# Designing a minibinder for a Nocardioides mycothiol-dependent enzyme

The target is a maleylpyruvate isomerase family mycothiol-dependent enzyme from Nocardioides.

Target sequence: MLPTDPAERHRAVAATFTGLVEGAGDWEAPAPVDGWAARDVVDHLTTWFPSFVHAGSPYGWTRRQQASVDPVAAWREQCAAVQLLLDDPAQAESPFMHPQVGAARLDEAVDRFYTADVFMHSWDLARATGQTVDLDADFAADLLAGMRPIEEMLRASGQYGPAVPVAPEAGPVEQLMGFIGRDPS

Starting binder sequence: QKLTFKDLFKMSKEEFKKMSKEEIYEFFKEYLIEHFGYGDEEDVQFYAMIFFHFKFGNFFFKQ

Here is the predicted structure of the unmutated complex.
């Protein structure tokens, strides 16, 4: 079971992803994301988030490592940077602002956007690299419950293809992966 | 005729930026209440932030 605190949840979710990164044997293997290799999963997770943080807060960081060169070093750098932000209450509890939307806590924004993305992409990296991963069923169910109210938006965005059907008795992880367009079978 | 998410994504970025913060908030609140029976301010704000990422953004749960 995953923690409910954003800093502790990221620590746990990122540790699982770190295990997959450290166990990966072929960074050029195709990933379940169209046109991606395994390294592109890491490139995605290390690329979008620092600028996201800086767009809504005074925080952010300049990446020194690139997943195109060294995906392991790039992940370790990102993981440490995000955890340092979350482990500092002055940063974690500060406002994350959008001028047309309003404010949220920064740690809640990390948890809803980034930690969730790491969790779901752990499935992708495991598949790409021939590893197994044991994703938390309760958190998968929570993510799916949060996404269902906005399914119309997700599909209309062009970011999500159609859901992939899963068996009615499939567990929450399989249901989540099917919802986001992966074939979990 | 109500605006849909497809209508919002088809708007040019210039047209969408003319919508006020209040109009955007009310769109998401009305959508959530109508379809799911809730419109908590915190949830509305997070779902609106997700929309902005998809419309102006640069990242993706897509795959």
């Amino acid at each position: 079971m995953l923690p409910t605190d954003p800093a502790e949840r990221h620590r746990a979710v990122a540790a699982t992803f770190t295990g997959l990164v450290e166990g990966a044997g072929d960074w050029e293997a195709p990933a379940p994301v169209d046109g991606w290799a395994a390294r592109d999963v890491v490139d995605h997770l290390t690329t979008w988030f620092p600028s996201f943080v800086h767009a809504g807060s005074p925080y952010g960081w300049t990446r020194r490592q690139q997943a195109s060169v060294d995906p392991v070093a790039a992940w370790r750098e990102q993981c440490a940077a995000v955890q340092l932000l979350l482990d500092d209450p002055a940063q974690a509890e500060s406002p994350f602002m959008h001028p047309q939307v309003g404010a949220a806590r920064l740690d809640e924004a990390v948890d809803r956007f980034y930690t969730a993305d790491v969790f779901m992409h752990s499935w992708d990296l495991a598949r790409a690299t021939g590893q197994t991963v044991d994703l938390d069923a309760d958190f998968a169910a929570d993510l799916l419950a949060g996404m269902r109210p906005i399914e119309e938006m997700l599909r209309a965005s062009g970011q999500y293809g159609p859901a992939v059907p899963v068996a009615p008795e499939a567990g929450p992880v399989e249901q989540l992966m099917g919802f986001i367009g992966r074939d979990p079978s | 005729q109500k605006l849909t998410f497809k209508d919002l994504f088809k708007m040019s970025k210039e047209e969408f930026k003319k919508m006020s913060k209040e109009e955007i908030y009310e769109f998401f609140k009305e959508y959530l209440i109508e379809h799911f029976g809730y419109g908590d301010e915190e949830d509305v704000q997070f779902y609106a932030m997700i929309f902005f990422h998809f419309k102006f953004g640069n990242f993706f749960f897509k795959q």

All structures and binding effects here are computed predictions, not experimental measurements.

1. What does F5I/F36Y do to the starting binder? Predicted binding is reduced. Binder F5 originally lies against target E152 and M153, and binder F36 against target P149. Isoleucine has less reach than phenylalanine and tyrosine adds a hydroxyl, so either might disturb the fit, but the new design cannot be placed reliably. The starting binder remains the running best.

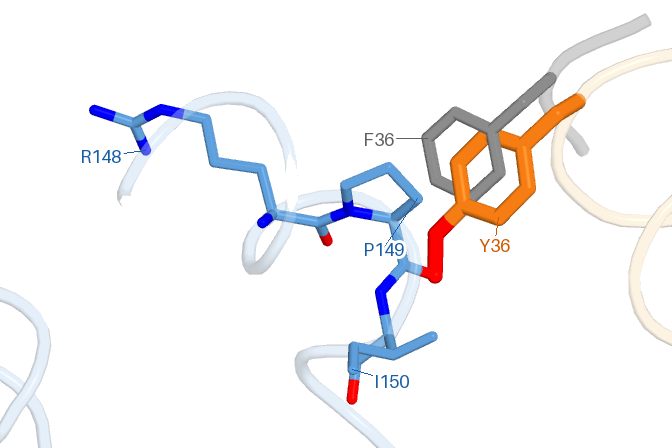
F36Y near target R148, P149 and I150, with the old side chain gray, the new one orange and target residues blue. Throughout, dashed lines are the polar contacts of just the one model drawn; the text goes by what most predictions agree on, which may be fewer bonds.

2. How does F51L/F60L compare? It is a poorer predicted binder. In the running best, F51 in helix 4 meets target M153, while F60 only grazes target H44, D117 and H121. Leucine keeps both positions hydrophobic but gives up the broad rings, which may matter, although the modelled pose is too uncertain to tell.

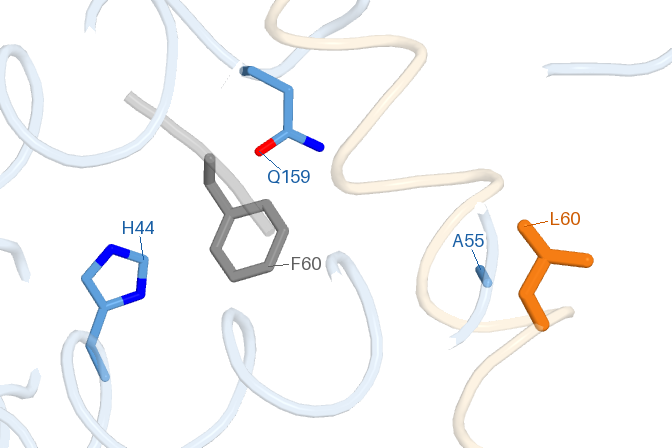
F60L, laid onto the earlier pose, near target H44, A55 and Q159.

3. What follows from Y31Q/F36M in helix 3? The pair is expected to hurt binding. Binder Y31 rests against target E152 and hydrogen-bonds to it, while binder F36 covers target P149. Glutamine can also donate a hydrogen bond, but both replacements trade a rigid ring for a flexible chain, possibly explaining why no dependable pose emerges.

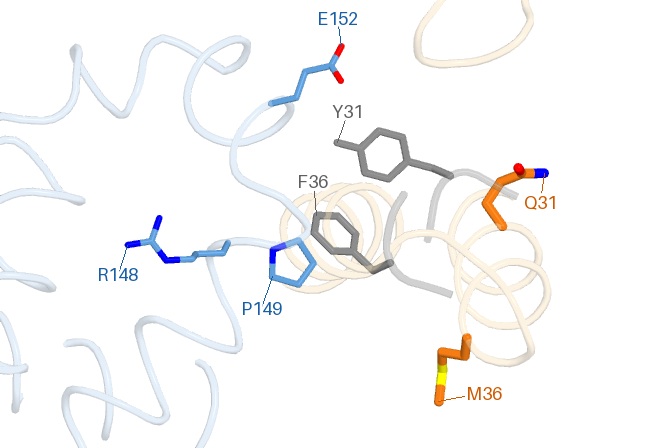
Y31Q/F36M, laid onto the earlier pose, near target R148, P149 and E152.

4. How does the binder fare with K21L/F51G? Predicted binding is reduced, and its position on the target becomes unclear. Binder K21 had contacted Q100 in a target loop, a polar neighbour that leucine may suit less well. Glycine removes the side chain that met target M153 and could also loosen helix 4.

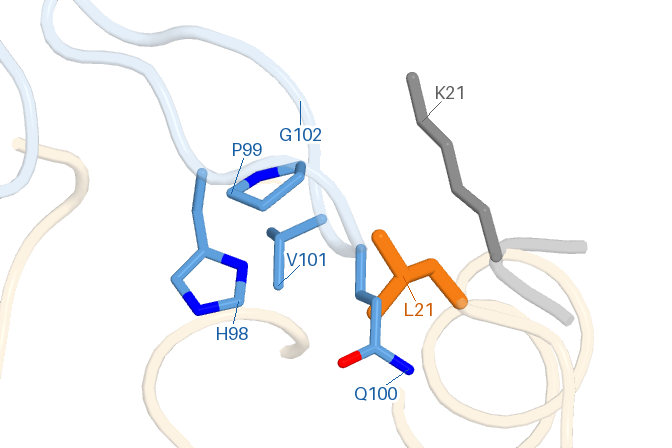
K21L, laid onto the earlier pose, beside target H98 through G102.

5. What happens with Y31R/F60Q? This design is inferior by the predicted score. Arginine might in principle form a salt bridge with target E152, but no trustworthy pose supports one. The swaps remove both the tyrosine that engaged E152 and the lightly contacting F60 ring, so their effects cannot be separated.

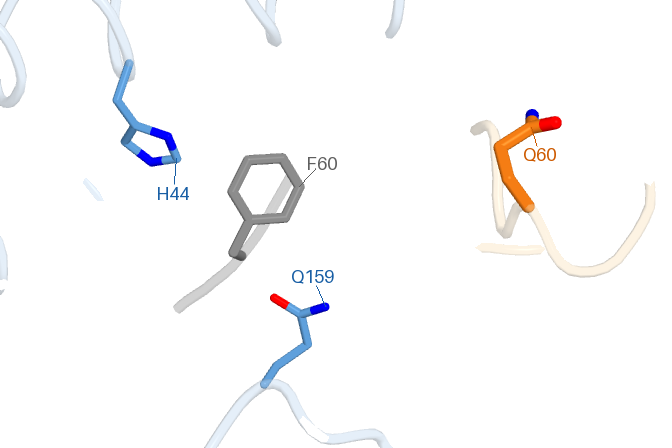
F60Q, laid onto the earlier pose, near target H44 and Q159.

6. What is the effect of G57M/N58Q, late in helix 4? Predicted binding is greatly improved. Binder G57 had no consistent contact, whereas M57 reaches target W48. Position 58 moves from brushing W48 to brushing target S157 and Q159. Methionine plausibly helps by covering the tryptophan ring and favoring a helix more than glycine does, though neither swap is tested alone.

The binder also shifts. Its F16 gains contact and a backbone hydrogen bond with target Q100, and its Y25 hydrogen-bonds to the backbone of target V101. Binder Q45, F46 and F52 lose their side-on contacts with target V101, F113 and Q100, respectively. This design becomes the running best.

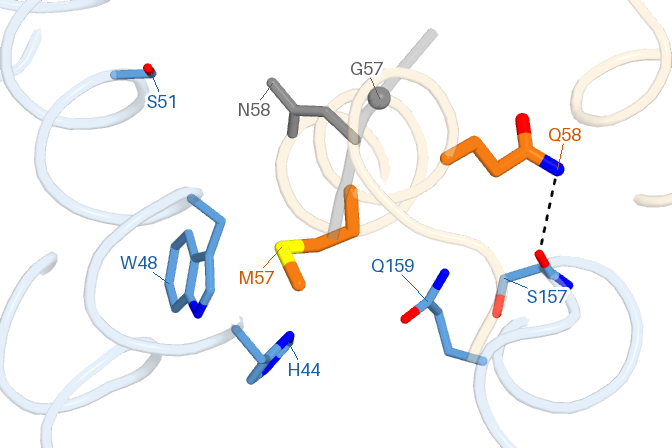
G57M/N58Q with target H44, W48, S51, S157 and Q159.

7. Where does adding K21Q/F54H lead? It gives a much poorer predicted binder with no reliable placement. Binder F54 had nestled among target L154, S157, Q159 and Y160, and histidine may be too polar for that partly hydrophobic site. K21Q simultaneously removes a charge beside target Q100.

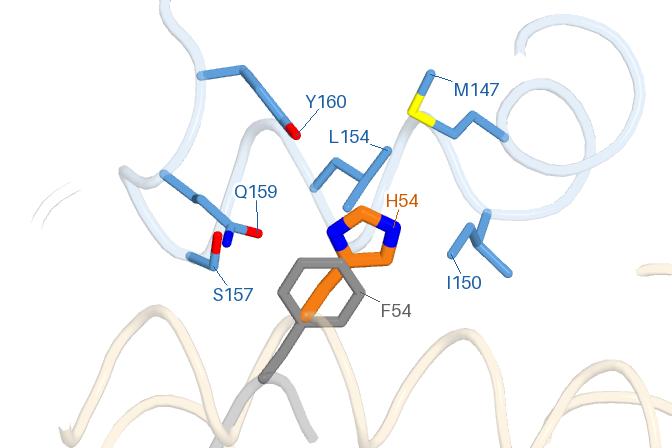
F54H with target M147, I150, L154, S157, Q159 and Y160.

8. What about F5S/F9L in helix 1? Predicted binding is sharply reduced. The two binder phenylalanines together cover target E152, M153, A156 and S157 along one helix. Serine and leucine offer much less nonpolar surface, a plausible reason why the complex is no longer modelled with confidence.

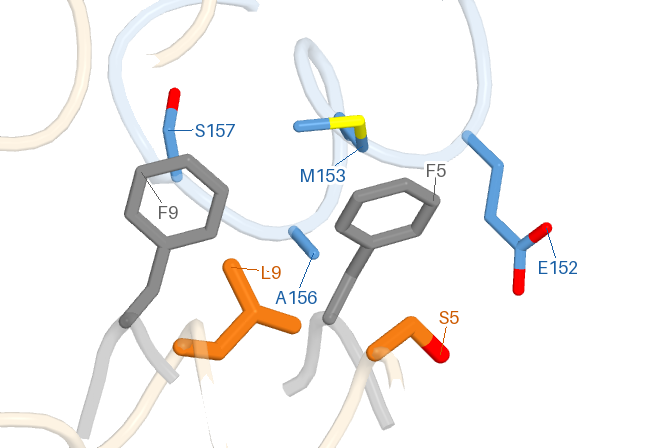
F5S/F9L with target E152, M153, A156 and S157.

9. How does H53V/F54L in helix 4 compare with the running best? It is a far better predicted binder. Binder V53 keeps histidine's contacts with target W48, F52 and F113, and a nonpolar side chain probably suits this aromatic cluster better. Binder L54 retains target L154 and S157, gives up Y160, reaches M153 and makes a backbone hydrogen bond with Q159.

Elsewhere, binder Y31 regains its hydrogen bond to target E152 and binder F61 meets target W36, while binder A48, M49 and F51 draw away from target V101, A103 and M153, respectively. Credit belongs to the pair, which joins G57M/N58Q in the running best.

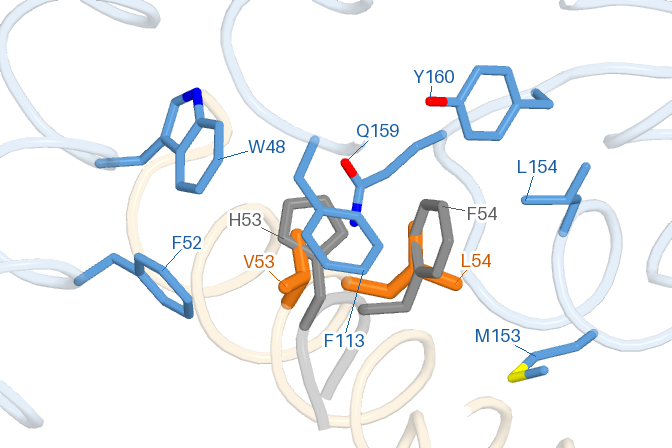
H53V/F54L with target W48, F52, F113, M153, L154, Q159 and Y160.

10. What does F46Y/A48M change? It is expected to hurt binding badly. Binder Y46 meets target R112 just as phenylalanine did, and M48 presses on target V101, which alanine hardly reached. Binder F36 and F51 also gain contacts. However, binder Y25 loses its hold on target V101, and binder Q45 loses its hydrogen bond to the backbone of target A103. The bulkier methionine may crowd this edge, though tyrosine could contribute.

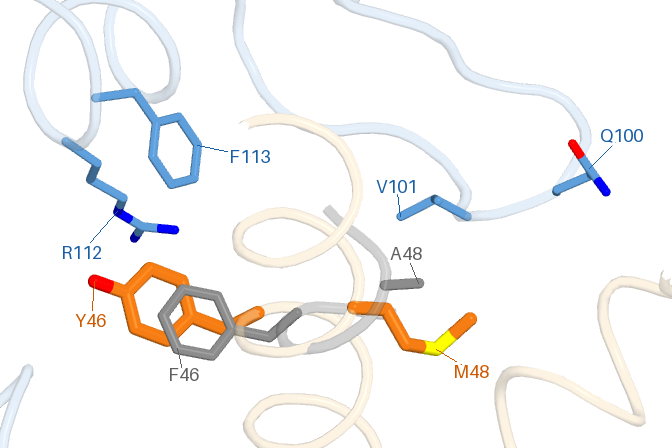
F46Y/A48M with target Q100, V101, R112 and F113.

11. What is the result of F16D/F46Y? Predicted binding is greatly reduced, with the pose left unresolved. Binder F16 in helix 2 had leaned on target Q100 and made a backbone hydrogen bond with it. Aspartate keeps the backbone atoms but may fail to hold them in place. F46Y, beside target R112, again has a partner swap, so its own effect remains unknown.

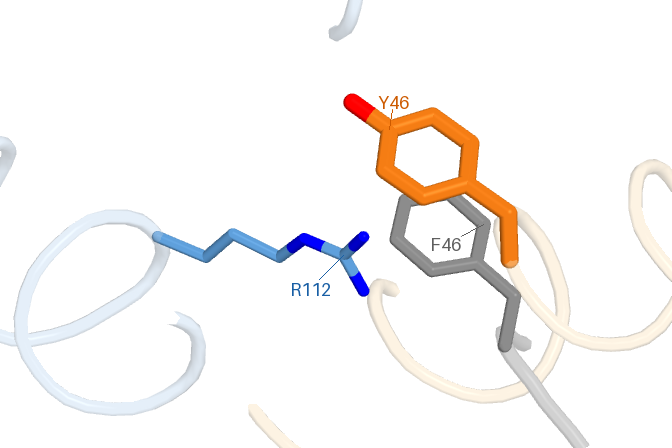
F46Y beside target R112.

12. How does F5K/M57Q fare? It is far inferior by the predicted score. In the running best, M57 lies among target H44, W48, D117 and Q159, and F5 covers target E152 and M153. Glutamine has roughly methionine's length but a polar tip, and lysine replaces a ring with a charged chain. Lost hydrophobic contact at either site could explain the uncertain pose.

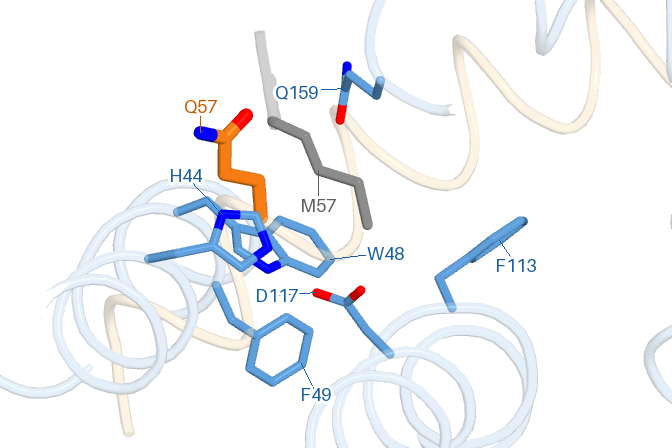
M57Q, laid onto the earlier pose, with target H44, W48, F49, F113, D117 and Q159.

13. What comes of F9D/F52Y? The result is a much poorer predicted binder, without a credible pose. Aspartate puts a charge where binder F9 covered target M153, A156 and S157. Tyrosine adds a hydroxyl where binder F52 sat among target F52, F96, H98 and V101. Both may be costly to bury against largely nonpolar surfaces.

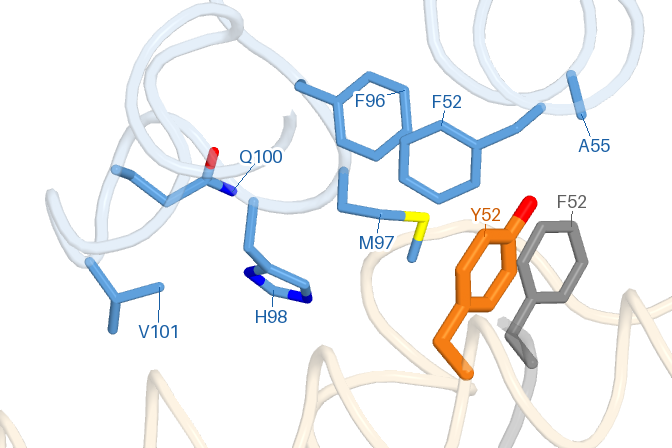
F52Y with target F52, A55, F96, M97, H98, Q100 and V101.

14. What does the exchange K21F/F46K do? It is expected to hurt binding severely, and the model settles on no clear arrangement. The binder's lysine beside target Q100 becomes a bulky ring, while its ring against target R112 becomes a lysine. Repulsion from that arginine is plausible, but the change at 21 may also matter.

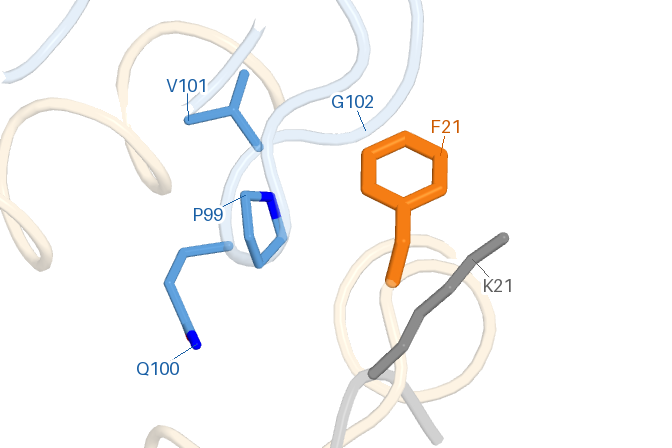
K21F beside target P99, Q100, V101 and G102.

15. How does the binder respond to I24G/F60V? Predicted binding is strongly reduced. Binder F60 now spans target T47, W48 and S51, and valine keeps only the first two. Binder I24 had just skimmed target Q100, and glycine makes no lasting contact. Although binder F51 regains target M153, binder F16 and Y25 lose their hydrogen bonds to target Q100 and V101. This suggests that I24 may support its neighbours despite contacting little itself.

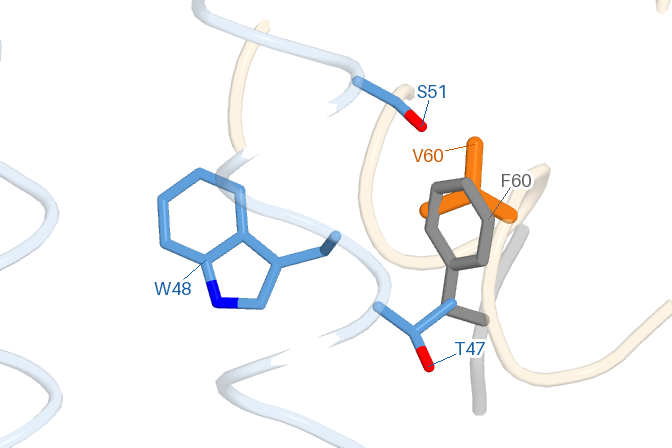
I24G/F60V is represented here by F60V, with target T47, W48 and S51.

16. What happens with F56N/M57N? Binding is expected to be hurt substantially. Binder F56 had covered target S51, F52 and A55, whereas asparagine holds none of them. Binder N57 keeps target W48 but loses H44, D117 and Q159. Binder Y25 and Y31 also lose their hydrogen bonds, and new contacts from binder F36, A48 and F51 do not compensate. Short polar side chains appear unable to fill this patch.

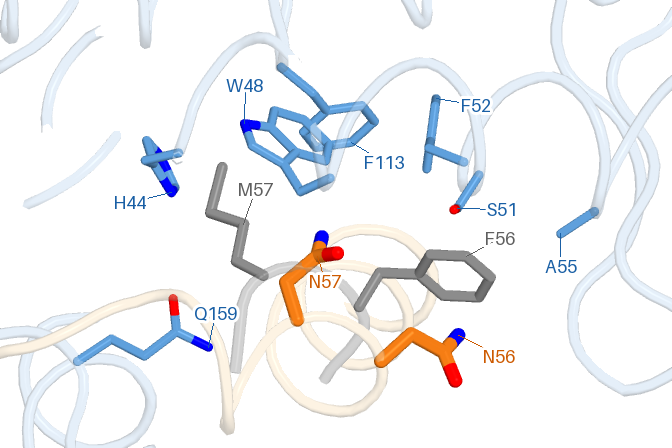
F56N/M57N with target H44, W48, S51, F52, A55, F113 and Q159.

17. Where does Y47R/L54M leave the binder? It is a far poorer predicted binder, and its placement is doubtful. Arginine brings a charge to where binder Y47 lay against hydrophobic target I150 and M153. Methionine stays nonpolar but may fit target M153, L154 and S157 less snugly than leucine. The charge seems the likelier problem, though the pair cannot establish that.

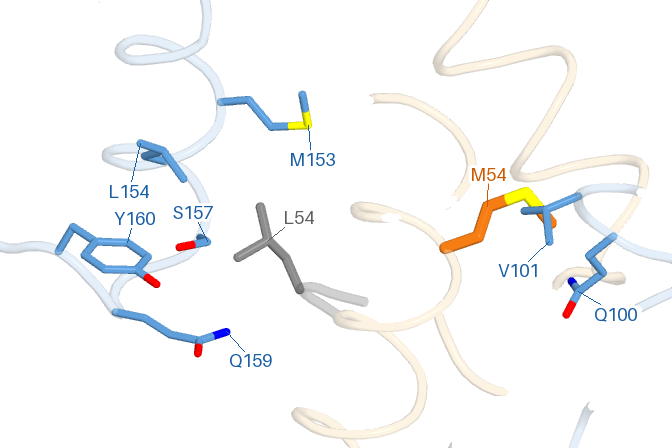
L54M, laid onto the earlier pose, with target Q100, V101, M153, L154, S157, Q159 and Y160.

The best design overall is design 9, carrying H53V/F54L/G57M/N58Q. Its interface is modelled with confidence, and its predicted binding is greatly improved over the start.

Final binder sequence: QKLTFKDLFKMSKEEFKKMSKEEIYEFFKEYLIEHFGYGDEEDVQFYAMIFFVLKFMQFFFKQ

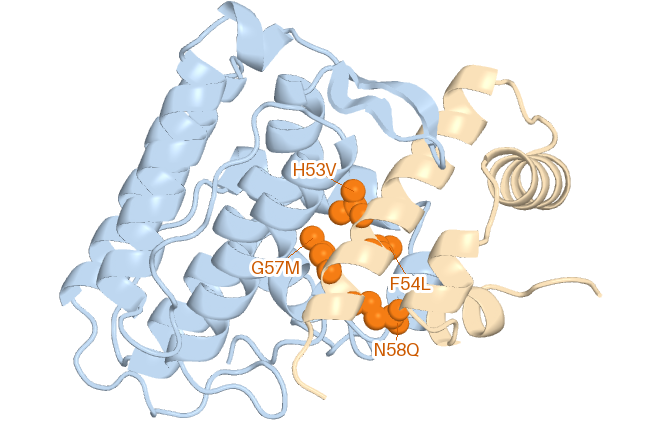
The final complex, with the target pale blue, the binder pale orange and side chains that differ from the start as orange spheres.

The predictions favor a hydrophobic face on binder helix 4, although paired swaps leave individual contributions uncertain. Around target W48, F52 and F113, they favor compact valine at binder position 53, long methionine at 57 and aromatic rings at 52, 56 and 60. Around target I150, M153 and L154, they favor leucine at 54, supported by binder I50, Y47, F28, F5 and F9. Binder M49 covers target F96, V101 and F113, while binder F46 rests against target R112.

Polar contacts secure the modelled edges. Binder F16, M19, Y25 and Q45 hydrogen-bond along target Q100 to A103, binder Y31 bonds to target E152, and binder K62 forms a salt bridge with target D40. The predictions argue against charges or short polar side chains on the hydrophobic patches, glycine substitutions in the helices, and added bulk that may displace the hydrogen bonds around target V101.